# Side-chain swaps in an antibody against a carrier domain-containing protein

The starting design was an antibody Fv that sat against a mostly helical face of its target, a carrier domain-containing protein.

Target sequence: MSENRKKYDDAFIEVLEIEPEDLNEKLEYSSIETWDSVGHMALIAELEDVFEVSLEMDDVIDFGSYHTGLKTMEKYGVAF

Starting design: VH: QVQLVQSGAEVKKPGASVKVSCKASGYNFDGYLINWVRQAPRQGLEWMGMIDPWLGIIRYAQKFKDRVTMTRDTSTSTVYMELSSLRSEDTAVYYCARVPVTDDNSRYMDYWGQGTLVTVSS VL: DIVMTQTPLSLSVTPGQPASISCRSSESLLSYKGINALYWYLHKPGQPPQLLIYLVSNRFSGVPDRFSGSGSGTDFTLKISRVEAEDVGVYYCMQSVDKPHTFGGGTKVEIK

Predicted structure:
Amino acid sequence: MSENRKKYDDAFIEVLEIEPEDLNEKLEYSSIETWDSVGHMALIAELEDVFEVSLEMDDVIDFGSYHTGLKTMEKYGVAF
Amino acid sequence: QVQLVQSGAEVKKPGASVKVSCKASGYNFDGYLINWVRQAPRQGLEWMGMIDPWLGIIRYAQKFKDRVTMTRDTSTSTVYMELSSLRSEDTAVYYCARVPVTDDNSRYMDYWGQGTLVTVSS
Amino acid sequence: DIVMTQTPLSLSVTPGQPASISCRSSESLLSYKGINALYWYLHKPGQPPQLLIYLVSNRFSGVPDRFSGSGSGTDFTLKISRVEAEDVGVYYCMQSVDKPHTFGGGTKVEIK
């Protein structure tokens, strides 16, 4: 697991208060109680801080799942 | 059945404001944006902006940003578009339209409201 | 702003004959996610606009298979293999790769 992948995973675990085994293709917004609109914006803010990037609004809106978020972060230069 | 039901036609004088409502039903408000699009008489379609009512994220077309306000009421599944400082050029049919949120940044409008005619005359 | 140019401006078609509408954009509509963000809408008289085709070539639910879309980059085409009376209206292309989202000027299709 790359260092960046660990940082990404840790952000989800910390912000959404979940376990590592919850990080799978089924994890998407509204799939768990902690990933609501408030949790979403907190997760985005944490990822922006960890990777020192600023996501455009369309990318914030379309950050819909753990798996698809990996591709979004690649746009901003984060290699996994 | 997905429906977007808009408020009725309005007649306004120059300088006034108009607030058009768009009530959504038949689907979960989460996971969809609302676009506002207008069509002036004998003209094409013009995008005014969008709102994500779940996240509260709003983007206005630059042309309208100083005069348009988009809001939502999640308890009634309703979005609103208010246009201020009305001019005769703002006479148009105003549409709300639903946009699925997807992971590919597509922004197609799959269901449209019936339209609201706003007439601005002195 | 991305300019969307449609041709022809109007089209008078004998029932059962094909029709073809061109949409050209001033900039590429290919997004960084590898999709061409181009859509086709039909505005029939007395109705709101309706979605026909999304992402260049995908027919929306309930749209007959006589409608097809193609193209990439800056050049896109909507084809109707056999025009029917119910196809009358104004056809618009739209892009969403950049803001503001912009429409073509429309192509009026009518039966001759």
């Amino acid at each position: 697991m790359s260092e960046n992948r660990k940082k990404y995973d840790d952000a989800f675990i910390e912000v959404l208060e979940i376990e590592p085994e919850d990080l799978n293709e089924k994890l998407e917004y509204s799939s768990i109680e902690t990933w609501d609109s408030v949790g979403h914006m907190a997760l985005i803010a944490e990822l922006e801080d960890v990777f020192e990037v600023s996501l455009e609004m369309d990318d914030v809106i379309d950050f819909g799942s753990y798996h698809t978020g990996l591709k979004t972060m690649e746009k901003y230069g984060v290699a996994f | 059945q997905v429906q977007l039901v808009q408020s009725g036609a309005e007649v306004k004088k120059p300088g006034a404001s108009v607030k058009v409502s768009c009530k959504a039903s038949g689907y979960n408000f989460d996971g969809y944006l609302i676009n506002w699009v207008r069509q002036a008489p004998r003209q094409g379609l013009e995008w005014m902006g969008m709102i994500d009512p779940w996240l509260g994220i709003i983007r206005y077309a630059q042309k309208f940003k100083d005069r348009v306000t988009m809001t939502r009421d999640t308890s009634t599944s309703t979005v609103y578009m208010e246009l201020s400082s009305l001019r005769s050029e703002d006479t148009a049919v105003y549409y709300c339209a639903r946009v699925p949120v997807t992971d590919d940044n597509s922004r197609y409008m799959d269901y449209w409201g019936q339209g609201t005619l706003v007439t601005v005359s002195s | 702003d991305i300019v969307m140019t449609q041709t022809p401006l109007s089209l008078s078609v004998t029932p059962g004959q094909p029709a073809s509408i061109s949409c050209r954009s001033s900039e590429s509509l290919l997004s960084y996610k590898g999709i061409n963000a181009l859509y086709w809408y039909l505005h029939k008289p007395g109705q709101p606009p309706q979605l026909l085709i999304y992402l260049v070539s995908n027919r929306f639910s309930g749209v007959p298979d006589r409608f097809s879309g193609s193209g990439s980059g800056t050049d896109f085409t909507l084809k109707i293999s056999r025009v029917e009376a119910e196809d009358v209206g104004v056809y618009y292309c739209m892009q969403s790769v950049d803001k503001p989202h912009t429409f073509g000027g429309g192509t009026k299709v009518e039966i001759k």

All structures and outcomes here were predicted by computer, and none was checked by experiment. The prefixes H: and L: mark the antibody's heavy and light chains, each numbered sequentially, and residues without a prefix belong to the target.

H:L33, H:L55, H:I57 and H:V101 gathered around the target's I61, while H:W54 lay against Y29 and H:R59 against M57. Nearby, H:N105, H:R107, L:Y32 and L:K99 met an acidic patch formed by D58, D59 and D62. Each round made one swap in the running best, initially this design.

## Round 1: H:R107E

H:R107, in CDR-H3, formed salt bridges with D58 and D62. With glutamate in its place, the variant scored far below the start and could not be placed reliably on the target. A negative charge facing two aspartates probably turned attraction into repulsion.

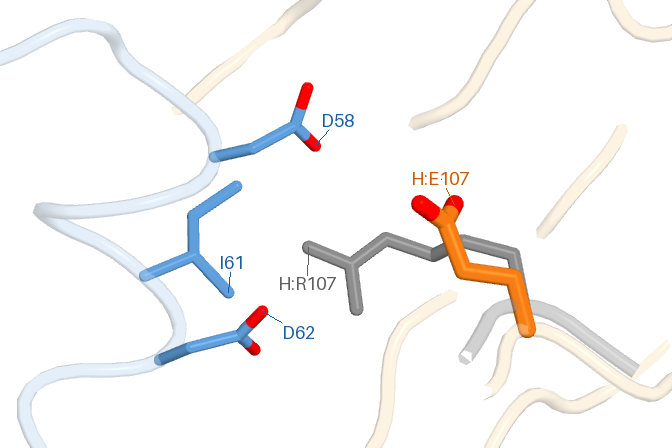
H:R107E overlaid on the earlier pose near D58, I61 and D62, with the old side chain gray, the new one orange and target residues blue. The close-ups each come from a single predicted structure, whose polar contacts are dashed; the text follows the consensus of the predictions, so the two can differ.

## Round 2: H:M50S

Serine replaced H:M50, a CDR-H2 residue that only grazed D58 and I61. The calculation strongly disfavored the swap and gave no dependable binding position. Such faint contacts hardly explain the drop, but the methionine may have supported the surrounding loops.

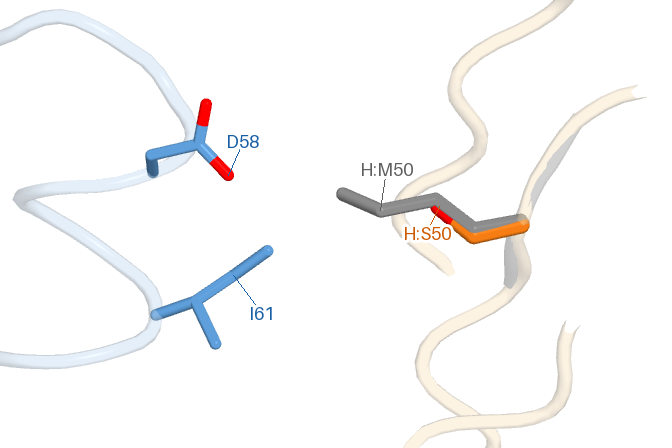
H:M50S overlaid on the earlier pose, beside D58 and I61.

## Round 3: H:N105G

H:N105, which hydrogen-bonded to D62 from CDR-H3, was cut back to glycine. This variant came out ahead in the prediction and became the running best. The glycine scarcely reached D62, while H:D30 gained a hydrogen bond to S30. Extra room or backbone freedom may have been worth more than the asparagine's bond.

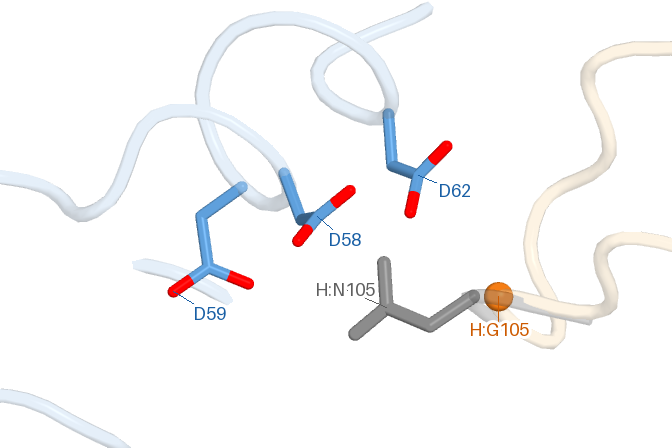
H:N105G with the target's D58, D59 and D62.

## Round 4: H:V101L

In CDR-H3, H:V101 rested against I61. Leucine, one carbon larger, was predicted to impair binding severely, and the arrangement of the complex became uncertain. Both side chains are hydrophobic, so the likely problem was size or shape in a tight space.

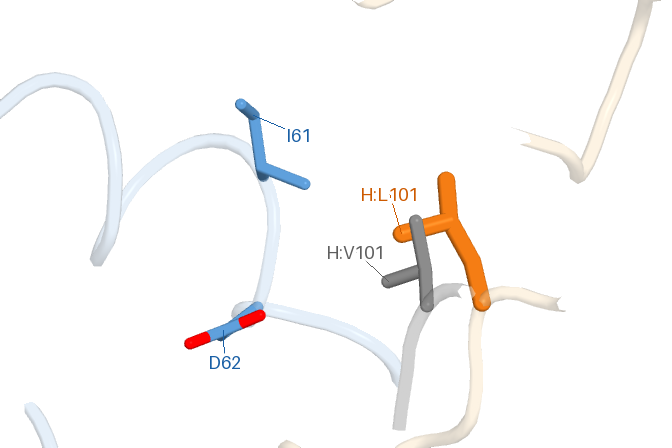
H:V101L next to I61 and D62.

## Round 5: H:D52A

The CDR-H2 aspartate H:D52, in marginal contact with I61, became alanine. The result scored above the running best and was carried forward along with H:N105G.

Alanine packed against I61, although H:D30 lost its bond to S30 and H:W54 lost both a hydrogen bond to Y29 and its packing with S37. Burying a charge is costly, so a small nonpolar group probably made a better neighbor for the isoleucine.

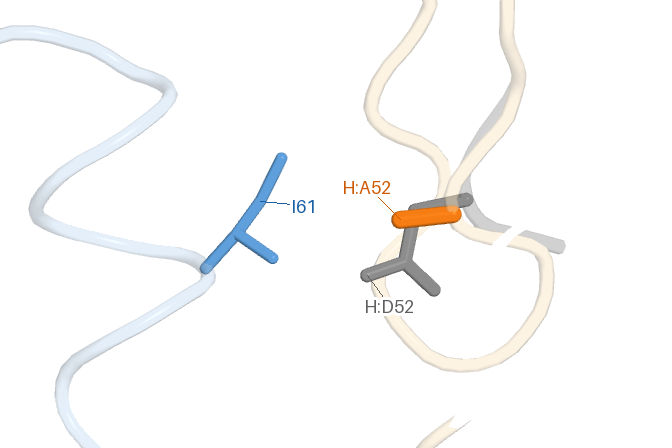
H:D52A beside the target's I61.

## Round 6: L:Y32S

L:Y32, in CDR-L1, hydrogen-bonded to D59 and leaned on K75. Swapping it for serine left the prediction about level, and tyrosine stayed. Serine only brushed K75, but L:K33 picked up a salt bridge with D62, which may have offset the lost contacts.

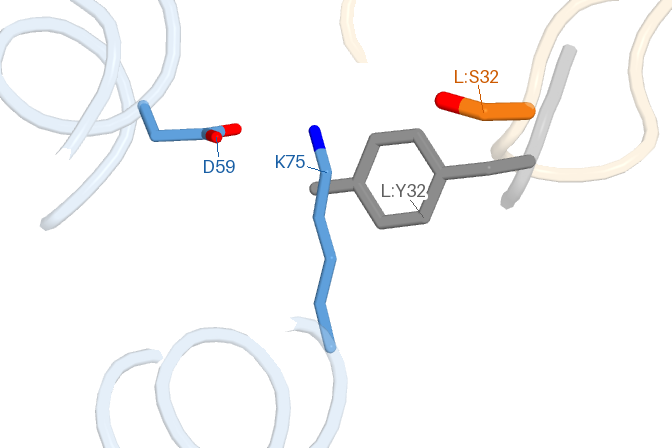
L:Y32S with D59 and K75.

## Round 7: H:D103N

H:D103 in CDR-H3, by now only just touching T68, was exchanged for its neutral counterpart, asparagine. The variant came out far behind in the prediction. Its light touch on T68 was unchanged, so the contacts do not explain the result. The charge may have mattered to the loop's conformation.

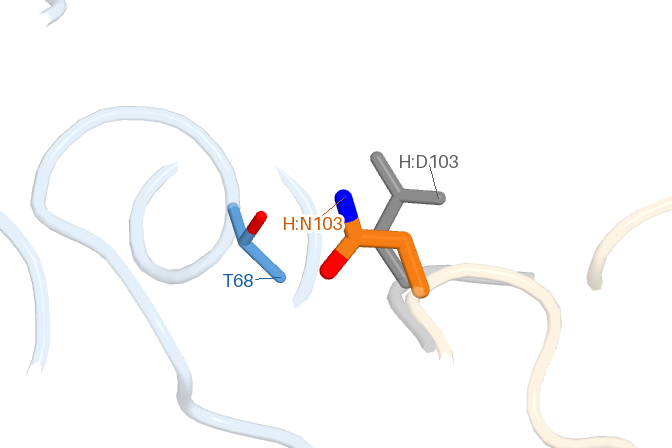
H:D103N near the target's T68.

## Round 8: H:W54F

Phenylalanine took the place of H:W54, which spanned Y29 and I61 from CDR-H2. The calculation disfavored this swap. The smaller ring held on to Y29 but not I61, and H:L33 lost its packing on I61 too. Tryptophan's broader surface seemed to be needed to reach both residues.

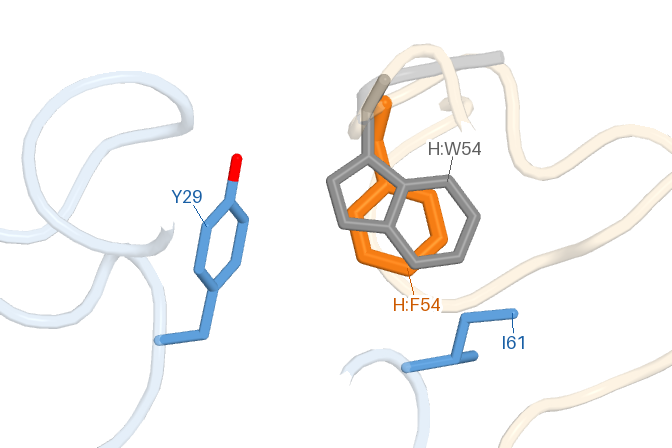
H:W54F with Y29 and I61.

## Round 9: H:L55S

H:L55, nestled against S37, H40 and I61, was changed to serine. Predicted binding fell sharply, and no trustworthy pose emerged. A short polar side chain presumably could not cover the helical surface that leucine had buried.

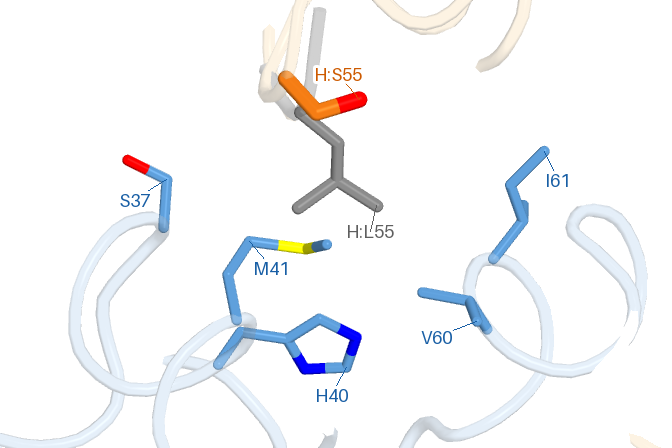
H:L55S overlaid on the earlier pose, among S37, H40, M41, V60 and I61.

## Round 10: H:I57F

Further along CDR-H2, H:I57 lay on the hydrophobic trio M57, V60 and I61. Phenylalanine here scored about the same as the running best and was not kept. The ring retained all three contacts and added M41, but H:R59 came away from M57, so gain and loss may have canceled.

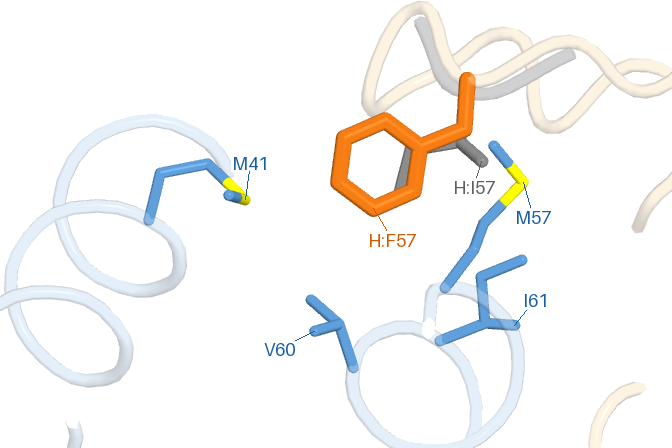
H:I57F with M41, M57, V60 and I61.

## Round 11: H:R59W

Tryptophan was substituted for H:R59, the CDR-H2 arginine resting on M57. The calculation had no clear preference, and arginine remained. Tryptophan also packed against M57, while L:K33 gained a salt bridge to D62. Either large side chain could apparently cover the methionine, with or without a charge.

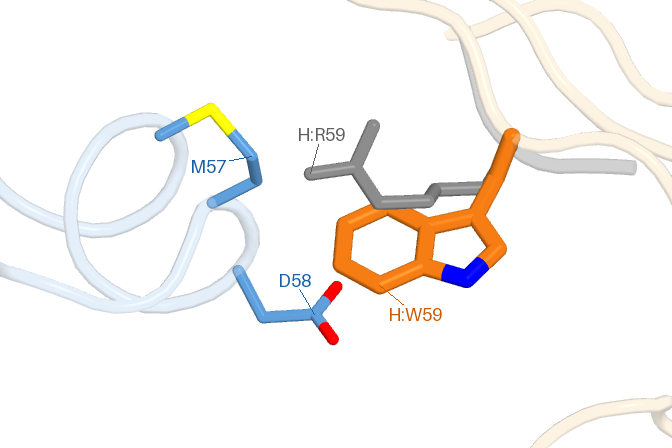
H:R59W beside M57 and D58.

## Round 12: H:I57L

H:I57, still in contact with M57, V60 and I61, was swapped for its isomer leucine. This was predicted to improve binding, and the variant became the running best.

Leucine kept M57 and V60 and traded I61 for M41, while H:M50 now packed against M57. Phenylalanine had also reached M41 without a net benefit, so the advantage probably lay in how leucine's shape fitted among its neighbors.

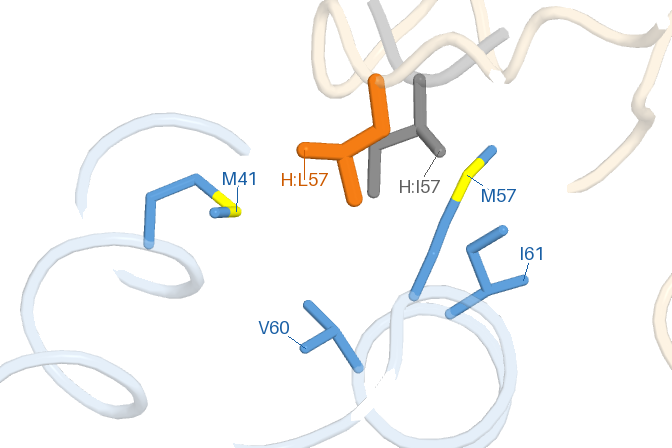
H:I57L among M41, M57, V60 and I61.

## Round 13: L:K99I

L:K99 reached from CDR-L3 to form a salt bridge with D58. The isoleucine variant scored below the running best. The new side chain found no lasting contact with the target, and although H:R59 paired with D58, H:M50 lost M57 and H:L55 lost M41. The substitute bridge apparently did not make up for the missing lysine and looser packing.

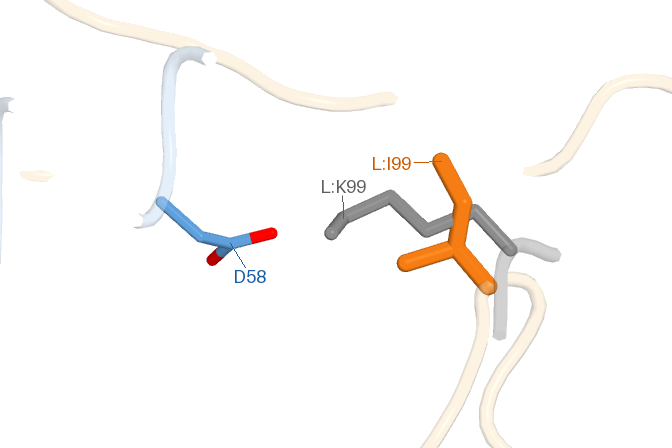
L:K99I with the target's D58.

## Round 14: H:T102A

H:T102, a CDR-H3 residue that skimmed D62, was trimmed to alanine. The prediction hardly moved, so threonine was retained. Alanine's contact with D62 was equally faint, suggesting that this side chain contributed little to the interface.

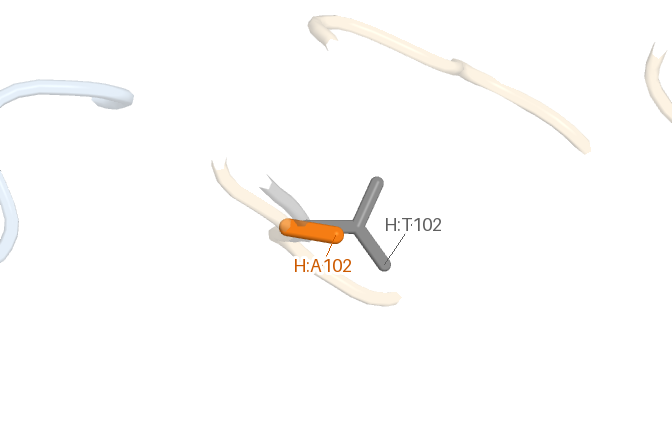
H:T102A, with no target residue near enough to be drawn.

## Round 15: H:G105R

Arginine replaced H:G105, which had minimal contact with D62. The swap was disfavored by the calculation and dropped. Arginine formed salt bridges with D59 and D62 and packed against the latter, but it also approached the positively charged K75, and L:Y32 lost its bond to D59. Repulsion and crowding may have outweighed the new bridges. Since glycine also scored above asparagine, this position seemed to benefit from space or flexibility.

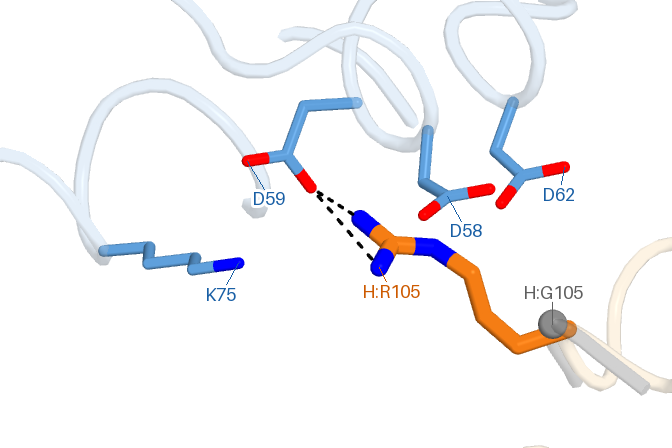
H:G105R with D58, D59, D62 and K75.

## The best design overall

The best design carried H:D52A + H:I57L + H:N105G. It scored far above the start, and its interface was predicted with confidence.

Final design: VH: QVQLVQSGAEVKKPGASVKVSCKASGYNFDGYLINWVRQAPRQGLEWMGMIAPWLGLIRYAQKFKDRVTMTRDTSTSTVYMELSSLRSEDTAVYYCARVPVTDDGSRYMDYWGQGTLVTVSS VL: DIVMTQTPLSLSVTPGQPASISCRSSESLLSYKGINALYWYLHKPGQPPQLLIYLVSNRFSGVPDRFSGSGSGTDFTLKISRVEAEDVGVYYCMQSVDKPHTFGGGTKVEIK

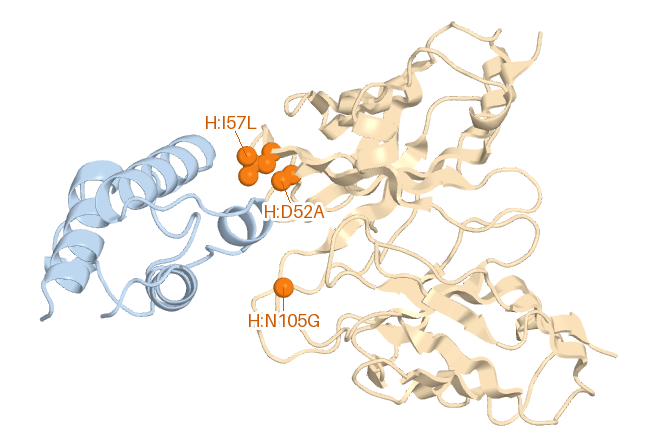
The whole final complex, with the target pale blue, the binder pale orange and the side chains that differ from the start shown as orange spheres.

## What this target wants from a binder

The predictions favored closely fitted nonpolar side chains around I61, supplied by H:L33, H:A52, H:W54, H:L55 and H:V101, with H:L57 and H:M50 extending the cover to M57. Size and shape mattered: tryptophan was preferred to phenylalanine at H:54, valine to leucine at H:101, and leucine to isoleucine or phenylalanine at H:57.

At the acidic patch, they favored positive charges at H:107, facing D58 and D62, and at L:99, facing D58, together with glycine at H:105. They also favored keeping H:D103 despite its scant contact. H:59, H:102 and L:32 each tolerated the one alternative tried.

By these calculations, the things to avoid were an acidic residue at H:52 or H:107, serine in place of the hydrophobic H:M50 or H:L55, and an arginine at H:105, where extra salt bridges came with a close approach to K75.